Biochemist: The target is a helix-turn-helix protein from Propionibacteriales, possibly just one domain of it: MTPNLTEAEMAERRRVGATITELRKKAGWRADQFANHIGISRPYLSNIEAGRKPITKVLLARIADALDVPQIAIARPELFDQAA

The starting antibody Fv is: VH: QVQLVQSGAEVKKPGSSVKVSCKASGGTFGNYEVGWVRQAPGQGLEWVGSVLPSFDTANYARKFQGRVTITADKSSNIAYMELTSLRFEDTAVYYCARRLWFIDPDGDDDDDDNRDVWGQGTTVTVSS VL: QSALTQPPSASGSPGQSVTISCTGTYNDVNFLELVSWYQQHAGKVPKLMIFEVSKRPSGVPDRFSGSKSGNTASLTVSGLQAEDEADYYCSSISVRKRIWVFGGGTKLTVL

Predicted starting complex, target first:
Amino acid sequence: MTPNLTEAEMAERRRVGATITELRKKAGWRADQFANHIGISRPYLSNIEAGRKPITKVLLARIADALDVPQIAIARPELFDQAA
Amino acid sequence: QVQLVQSGAEVKKPGSSVKVSCKASGGTFGNYEVGWVRQAPGQGLEWVGSVLPSFDTANYARKFQGRVTITADKSSNIAYMELTSLRFEDTAVYYCARRLWFIDPDGDDDDDDNRDVWGQGTTVTVSS
Amino acid sequence: QSALTQPPSASGSPGQSVTISCTGTYNDVNFLELVSWYQQHAGKVPKLMIFEVSKRPSGVPDRFSGSKSGNTASLTVSGLQAEDEADYYCSSISVRKRIWVFGGGTKLTVL
């Protein structure tokens, strides 16, 4: 689909990661606890929160559910459509 | 192919306890959540509780809180459900199941054949 | 008192399509992204037919399909065959509460 990221796409990935970090902290989760809770490793969560790795549609759903927010509060769900 | 093999049928009196085992063969509990689901005669599927063996953390349905204990040993691949203070309505088939919990960042490490595996069921009958 | 509501029964003739609904009690879109469907023949263990709304495990025929719209997930069985007569359960997880949830089940009859 888009194997190389534009600067705008990289900025969006960083924004999504930062949003997850802030919502997680507001909900009182340590990073290791949250990673375990949503079913990923702590290094993977760190990479997502820093914007180094994208989230998937399933992971967006898990994160949003865990934080009790709609998915759109974190990211646009259509951007993670696996058909891309 | 992984299989979950459960202990045999139990007949118990009201007020007693039952402990059902669930052993993985041909695979492991690994990074899966292991849960217990029961089905009373003519009824639907009802979640009892589950455990994440990697972190030895368990969670229980509200109606069973206080009388169920679910454990799993990742190294031996045996999970247990103990239900105490048995009542007539606890008569059911009890299934163990493992469901994928942990996601690989590289996306496609799931084996569709092993994503979700159920044991054969253990009939627990509570009668006087 | 399931958070997932299914009709108690459904029916169709051989060759037809039948759709079974699974509705969340609230507009819980996150919850429905994790929906699975199980088939259970009488006296048998449940079998996973659909996971993550629309994905089929290996060995499940493509005439079984899943979808969702709003707070309702759907299982569609096309080309209905006698062997499809079974109970069907939708299921999901609440990551926030870390619980498994099952719908009440739908008995599918093939006429």

How does it sit?

Structural biologist: CDR-H3 lies along the target's Gly39–Ile40 loop, while the light chain covers the helix bearing Arg62 and Asp65. H: and L: mark the antibody's heavy and light chains, each numbered sequentially; unprefixed residues are the target's. Nothing here has been made or tested, so structures and outcomes are all predictions. Each variant is compared with the working design, the best so far.

Biochemist: Does H:F102E with L:N30Y do anything to binding at all?

Structural biologist: Yes, it greatly weakens predicted binding. H:Phe102 lies against Gly39 and Ile40, and L:Asn30 hydrogen-bonds to Val69's backbone. The variant cannot be placed reliably, so either the added charge or the bulkier ring could be responsible.

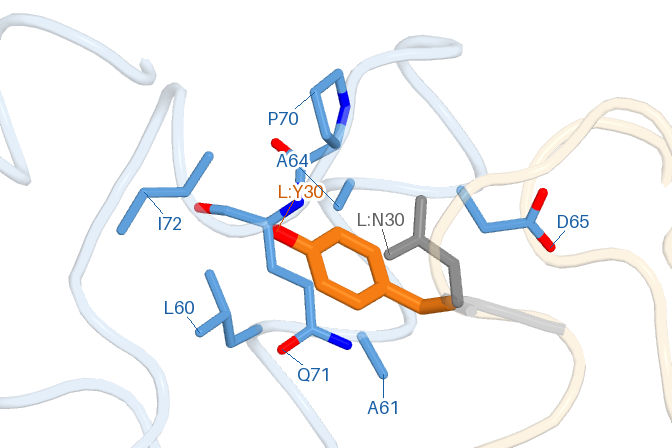
L:N30Y, overlaid on the earlier pose near Ala64, Asp65 and Gln71, with the old side chain gray, the new one orange and target residues blue. These views use one predicted model apiece and draw its polar contacts as dashes; only those that persist from model to model count as bonds in the text.

Biochemist: L:S94K with L:R98K: good idea or bad idea?

Structural biologist: Good idea; predicted affinity rises. L:Lys98 settles against His37, which arginine only grazes, and H:Trp101 gains contacts with His37, Ile38 and Arg62. L:Lys94 only brushes Asp65, as serine does, though its charge may suit that acid. Both enter the working design.

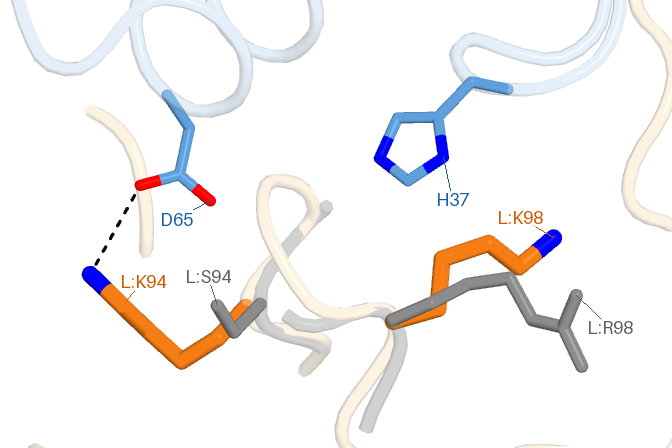
L:R98K and L:S94K with His37 and Asp65.

Biochemist: If we introduced L:I93L and L:V95I, should we expect improvement?

Structural biologist: No, expect a decline. L:Ile95 keeps valine's contacts, but L:Leu93 loses a faint touch on Asp65, and H:Trp101 leaves His37 and Ile38. Small shape changes in CDR-L3 may disturb the neighbouring heavy loop.

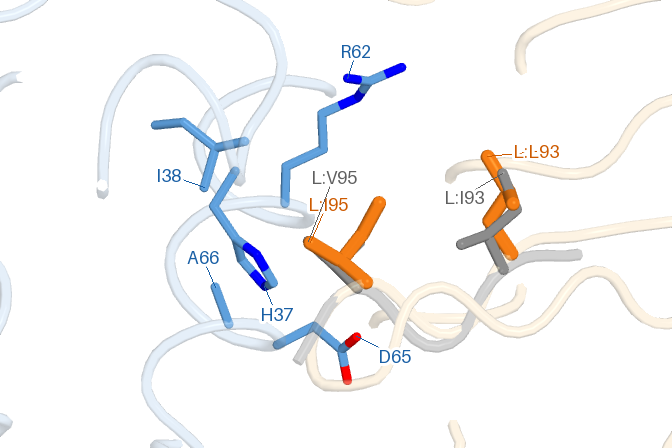
L:V95I and L:I93L with His37, Arg62, Asp65 and Ala66.

Biochemist: Does H:W101E with L:V95N affect binding?

Structural biologist: Yes, it is predicted to weaken sharply. H:Trp101 spans His37 through Gly39 and Arg62, while L:Val95 rests on Arg62, Asp65 and Ala66. No dependable pose emerges, plausibly because two central hydrophobic side chains become polar.

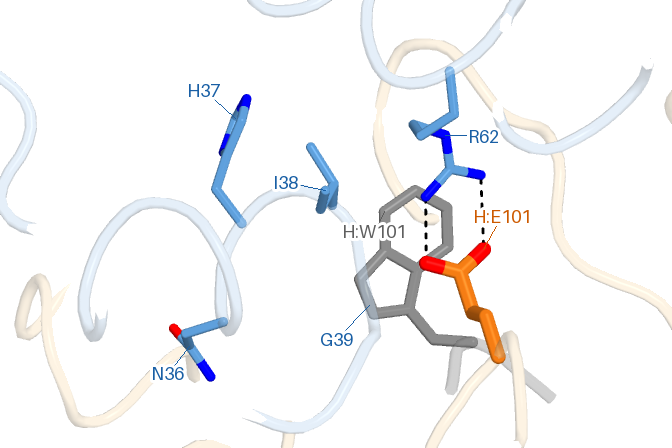
H:W101E with His37, Ile38, Gly39 and Arg62.

Biochemist: Is H:F102Y with L:L34F a good idea?

Structural biologist: Neither good nor bad; predicted binding holds steady. H:Tyr102 stays on Gly39 and Ile40 and hydrogen-bonds to Asn36, and L:Phe34 adds Ala61 to leucine's Arg62 contact. Those additions bring no clear benefit, so neither is kept.

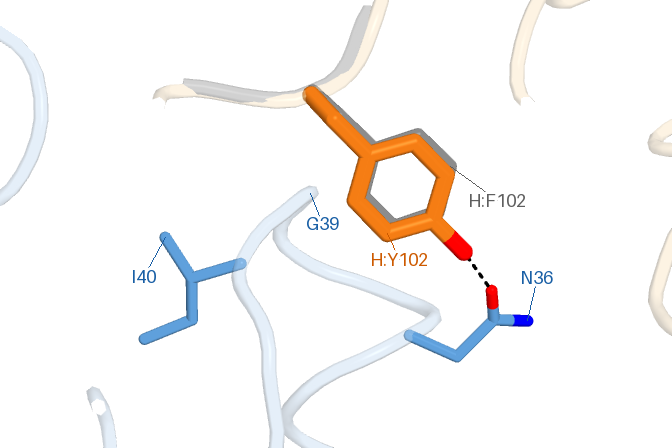
H:F102Y with Asn36, Gly39 and Ile40.

Biochemist: Should H:F55L with L:I93N improve things?

Structural biologist: No, expect weaker binding. H:Leu55 meets Asn36 as phenylalanine does, but L:Asn93 no longer reaches the target. H:Trp101 loses His37 and H:Phe102 loses Asn36, suggesting that one or both replacements help position CDR-H3.

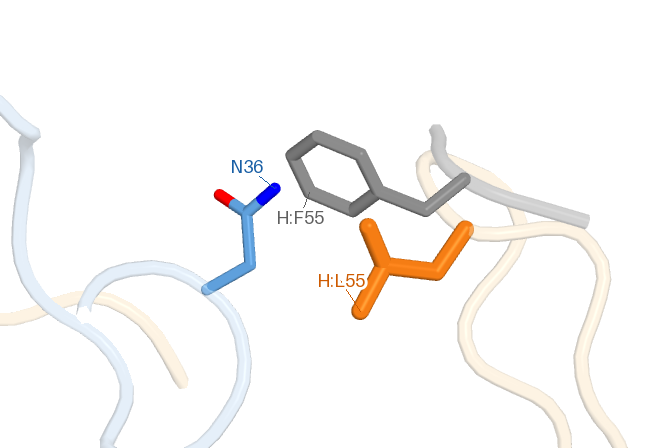
H:F55L with Asn36.

Biochemist: Does H:F102M with L:I93F make any difference?

Structural biologist: Yes, it strengthens modelled binding. Flexible H:Met102 still covers Gly39 and Ile40, though not Asn36, and L:Phe93 only skims Arg62 and Asp65. The benefit may be indirect: L:Lys98 now hydrogen-bonds to His37's side chain and backbone, as H:Trp101 and L:Val95 give up their bonds there. Both replacements join the working design.

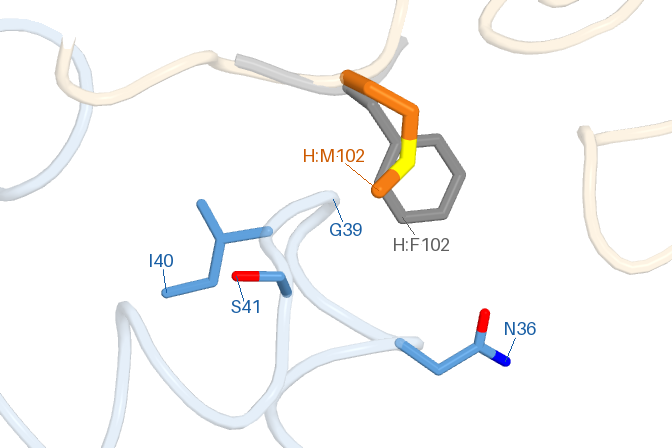
H:F102M with Asn36, Gly39, Ile40 and Ser41.

Biochemist: H:S54A with L:N30Y: good or bad?

Structural biologist: Bad; predicted binding drops steeply. H:54 makes no lasting contact either way. L:Asn30 touches Asp65 and hydrogen-bonds to Gln71 and Val69's backbone, whereas tyrosine merely leans on Gln71. Losing the small amide is the likelier cause.

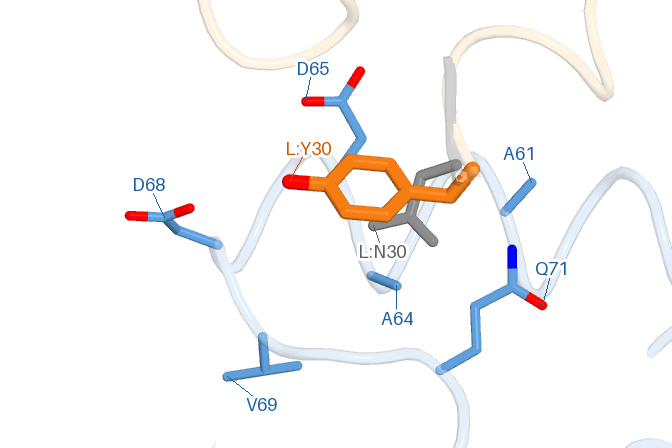
L:N30Y with Asp65, Val69 and Gln71.

Biochemist: Would H:S54N with H:W101H improve the binder?

Structural biologist: No, expect a large decline. H:Asn54, like serine, stays clear of the target. H:Trp101 covers Ile38, Gly39 and Arg62, but histidine only grazes Gly39, and L:Lys98 loses a bond to His37. The smaller ring probably cannot fill that space.

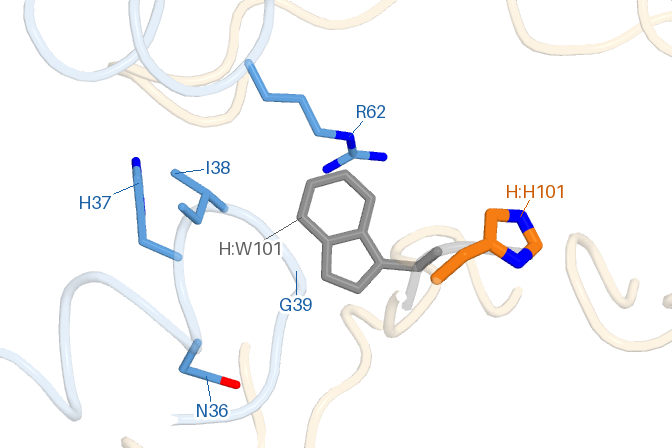
H:W101H with Ile38, Gly39 and Arg62.

Biochemist: Does H:D112E with L:K98R do anything?

Structural biologist: Yes, it weakens predicted binding. Neither acid at H:112 engages the target. L:Arg98 still touches His37 but lacks lysine's hydrogen bonds, and L:Asp28 ends up near the like-charged Asp65. Lysine's compact tip seems the better fit.

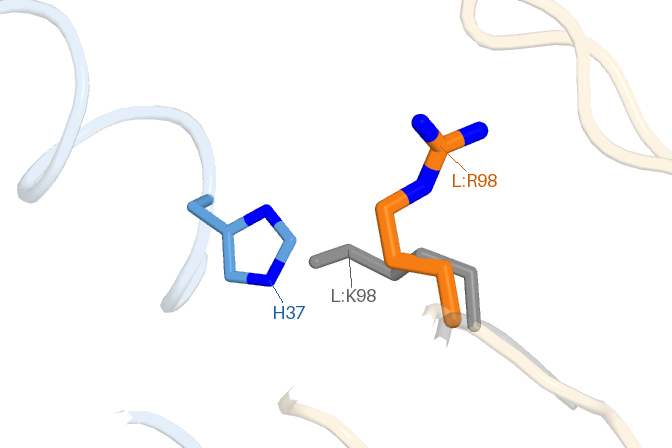
L:K98R with His37.

Biochemist: Good idea or bad, L:S54V with L:R96I?

Structural biologist: Bad; computed affinity falls a long way. L:54 stays out of contact, and L:Ile96 rests on Asp65 where arginine rests on Ala66. CDR-H3 picks up Ser41 but loses contacts with Ile38 and Arg62. Removing a positive charge near Asp65 and Asp68 may upset the pose.

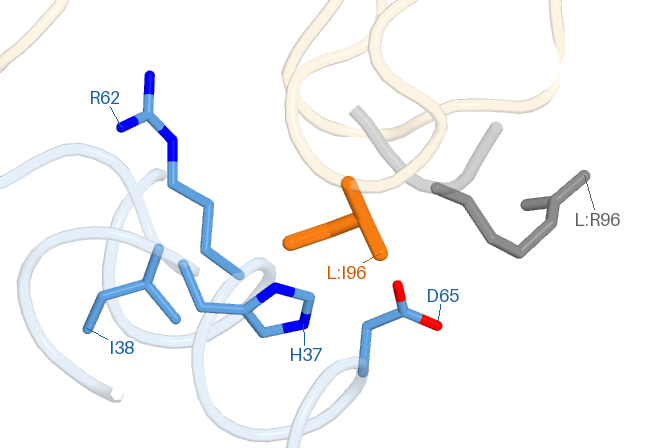
L:R96I with Arg62 and Asp65, the old binder overlaid on the new pose.

Biochemist: If we introduced L:V29I and L:E33L, should we expect a gain?

Structural biologist: Yes, improvement is expected. L:Ile29 reaches Pro70, where valine only brushes Gln71. L:Leu33 keeps glutamate's Ala61 contact and adds Gln71. L:Asn30 trades its Gln71 bond for one to Ala64's backbone, and L:Leu34 moves from Arg62 to Val58 and Ala61. Extra nonpolar surface seems to seat CDR-L1 better, and the working design takes both.

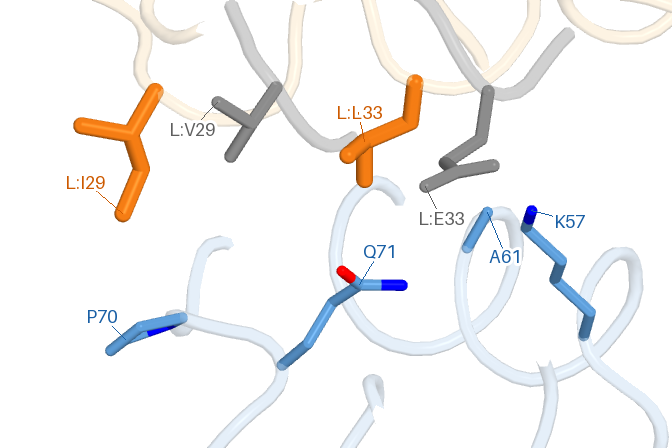
L:E33L and L:V29I with Lys57, Ala61, Pro70 and Gln71.

Biochemist: Does H:S54A with L:F93L change binding?

Structural biologist: Yes, the prediction is much weaker. H:Ala54 loses serine's faint touch on Asn36, and L:Leu93 skims Asp65 as phenylalanine does. Those contacts explain little, but L:Asn30, L:Leu34 and L:Lys98 each lose an interaction, hinting at lost loop support.

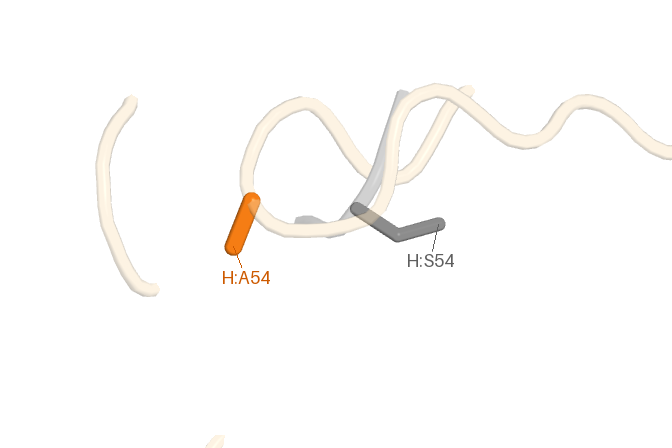
H:S54A, the old binder overlaid on the new pose, with no target residue close enough to draw.

Biochemist: H:I103M with L:R96F: good idea?

Structural biologist: Bad idea; predicted binding drops heavily. H:Met103 keeps isoleucine's backbone bond to Gly39 but loses Val58. L:Phe96 gives up Asp68 for Asp65, and L:Leu34 leaves Val58 and Ala61. Either the branched shape or the positive charge could be what is missed.

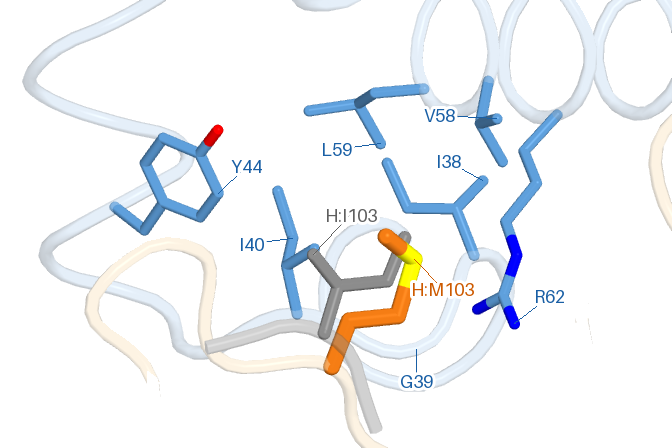
H:I103M with Gly39, Ile40, Val58 and Arg62.

Biochemist: Should we expect H:W101Q with L:F93M to help?

Structural biologist: No, expect a severe decline. The variant has no trustworthy pose. L:Phe93 hardly meets the target, so losing H:Trp101's broad cover of Ile38, Gly39 and Arg62 is the more obvious suspect, though both rings go together.

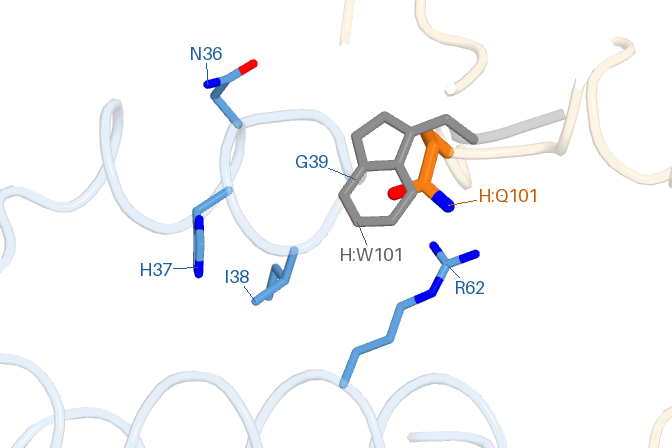
H:W101Q with Ile38, Gly39 and Arg62.

Biochemist: Does L:N30V with L:L33N matter for binding?

Structural biologist: Yes, it greatly weakens it in the prediction. L:Val30 still touches Ala64 and Asp65, but its side chain cannot replace asparagine's bonds to the Ala64 and Val69 backbone. L:Asn33 keeps Ala61 and hydrogen-bonds to Gln71, apparently without compensating. L:Ile29 also loses Pro70, and L:Lys94 loses the salt bridge it makes with Asp65 in the working design.

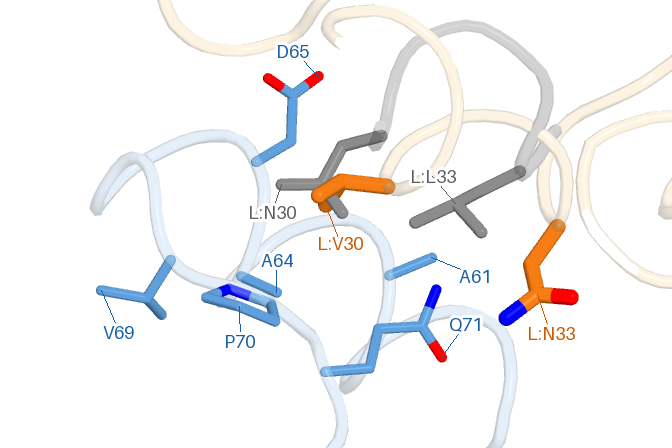
L:N30V and L:L33N with Ala61, Ala64, Val69 and Gln71.

Biochemist: Is H:S54N with H:L100D a good idea or a bad one?

Structural biologist: Bad; modelled affinity falls sharply. H:Ser54 and H:Leu100 only graze Asn36 and Arg62, respectively, and their replacements make no lasting contact. H:Ile103 loses Ile40, but that hardly explains so large a drop. A charge at H:100 might distort CDR-H3.

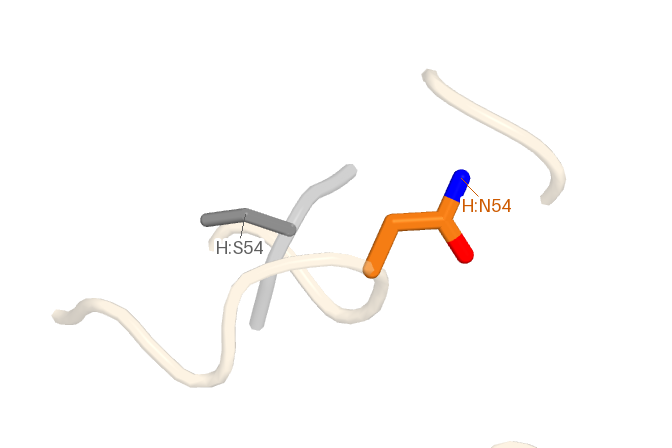
H:S54N, the old binder overlaid on the new pose, with no target residue near enough to show.

Biochemist: If we introduced H:P105G and L:L34Y, would the binder improve?

Structural biologist: No, expect a major decline. H:Pro105 sits on Tyr44 and L:Leu34 on Val58 and Ala61, but the variant yields no reliable pose. Glycine may loosen the loop, or tyrosine may crowd the helix.

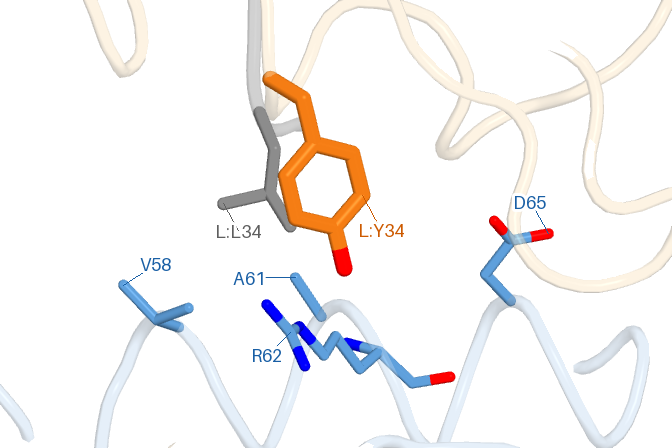
L:L34Y with Val58, Ala61, Arg62 and Asp65.

Biochemist: Which design comes out best?

Structural biologist: The one carrying H:F102M, L:V29I, L:E33L, L:I93F, L:S94K and L:R98K. It is predicted to bind far better than the start, with a confidently modelled interface: VH: QVQLVQSGAEVKKPGSSVKVSCKASGGTFGNYEVGWVRQAPGQGLEWVGSVLPSFDTANYARKFQGRVTITADKSSNIAYMELTSLRFEDTAVYYCARRLWMIDPDGDDDDDDNRDVWGQGTTVTVSS VL: QSALTQPPSASGSPGQSVTISCTGTYNDINFLLLVSWYQQHAGKVPKLMIFEVSKRPSGVPDRFSGSKSGNTASLTVSGLQAEDEADYYCSSFKVRKKIWVFGGGTKLTVL

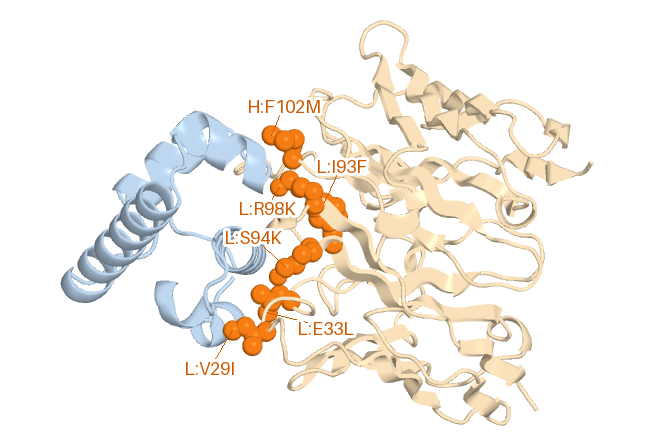
The whole final complex, target pale blue and binder pale orange, with side chains that differ from the start as orange spheres.

Biochemist: So what does this target want?

Structural biologist: The predictions favor a hydrophobic CDR-H3: tryptophan at H:101 across Ile38, Gly39 and Arg62, methionine at H:102 over Gly39 and Ile40, isoleucine at H:103 reaching Val58, and proline at H:105 on Tyr44. In CDR-L1, they favor aliphatic side chains at L:29, L:33 and L:34 around an asparagine at L:30 that bonds to the target's backbone. In CDR-L3, they favor L:Val95 against the helix, positive charges at L:94 and L:96 near Asp65 and Asp68, and lysine at L:98 for His37.

They disfavor smaller, polar residues at H:101, losing the L:30 amide and making L:96 nonpolar. Variants that replace H:Ser54 or L:Phe93 also fare badly, although both hardly touch the target. Because every replacement comes paired with another, each single-position preference remains an inference.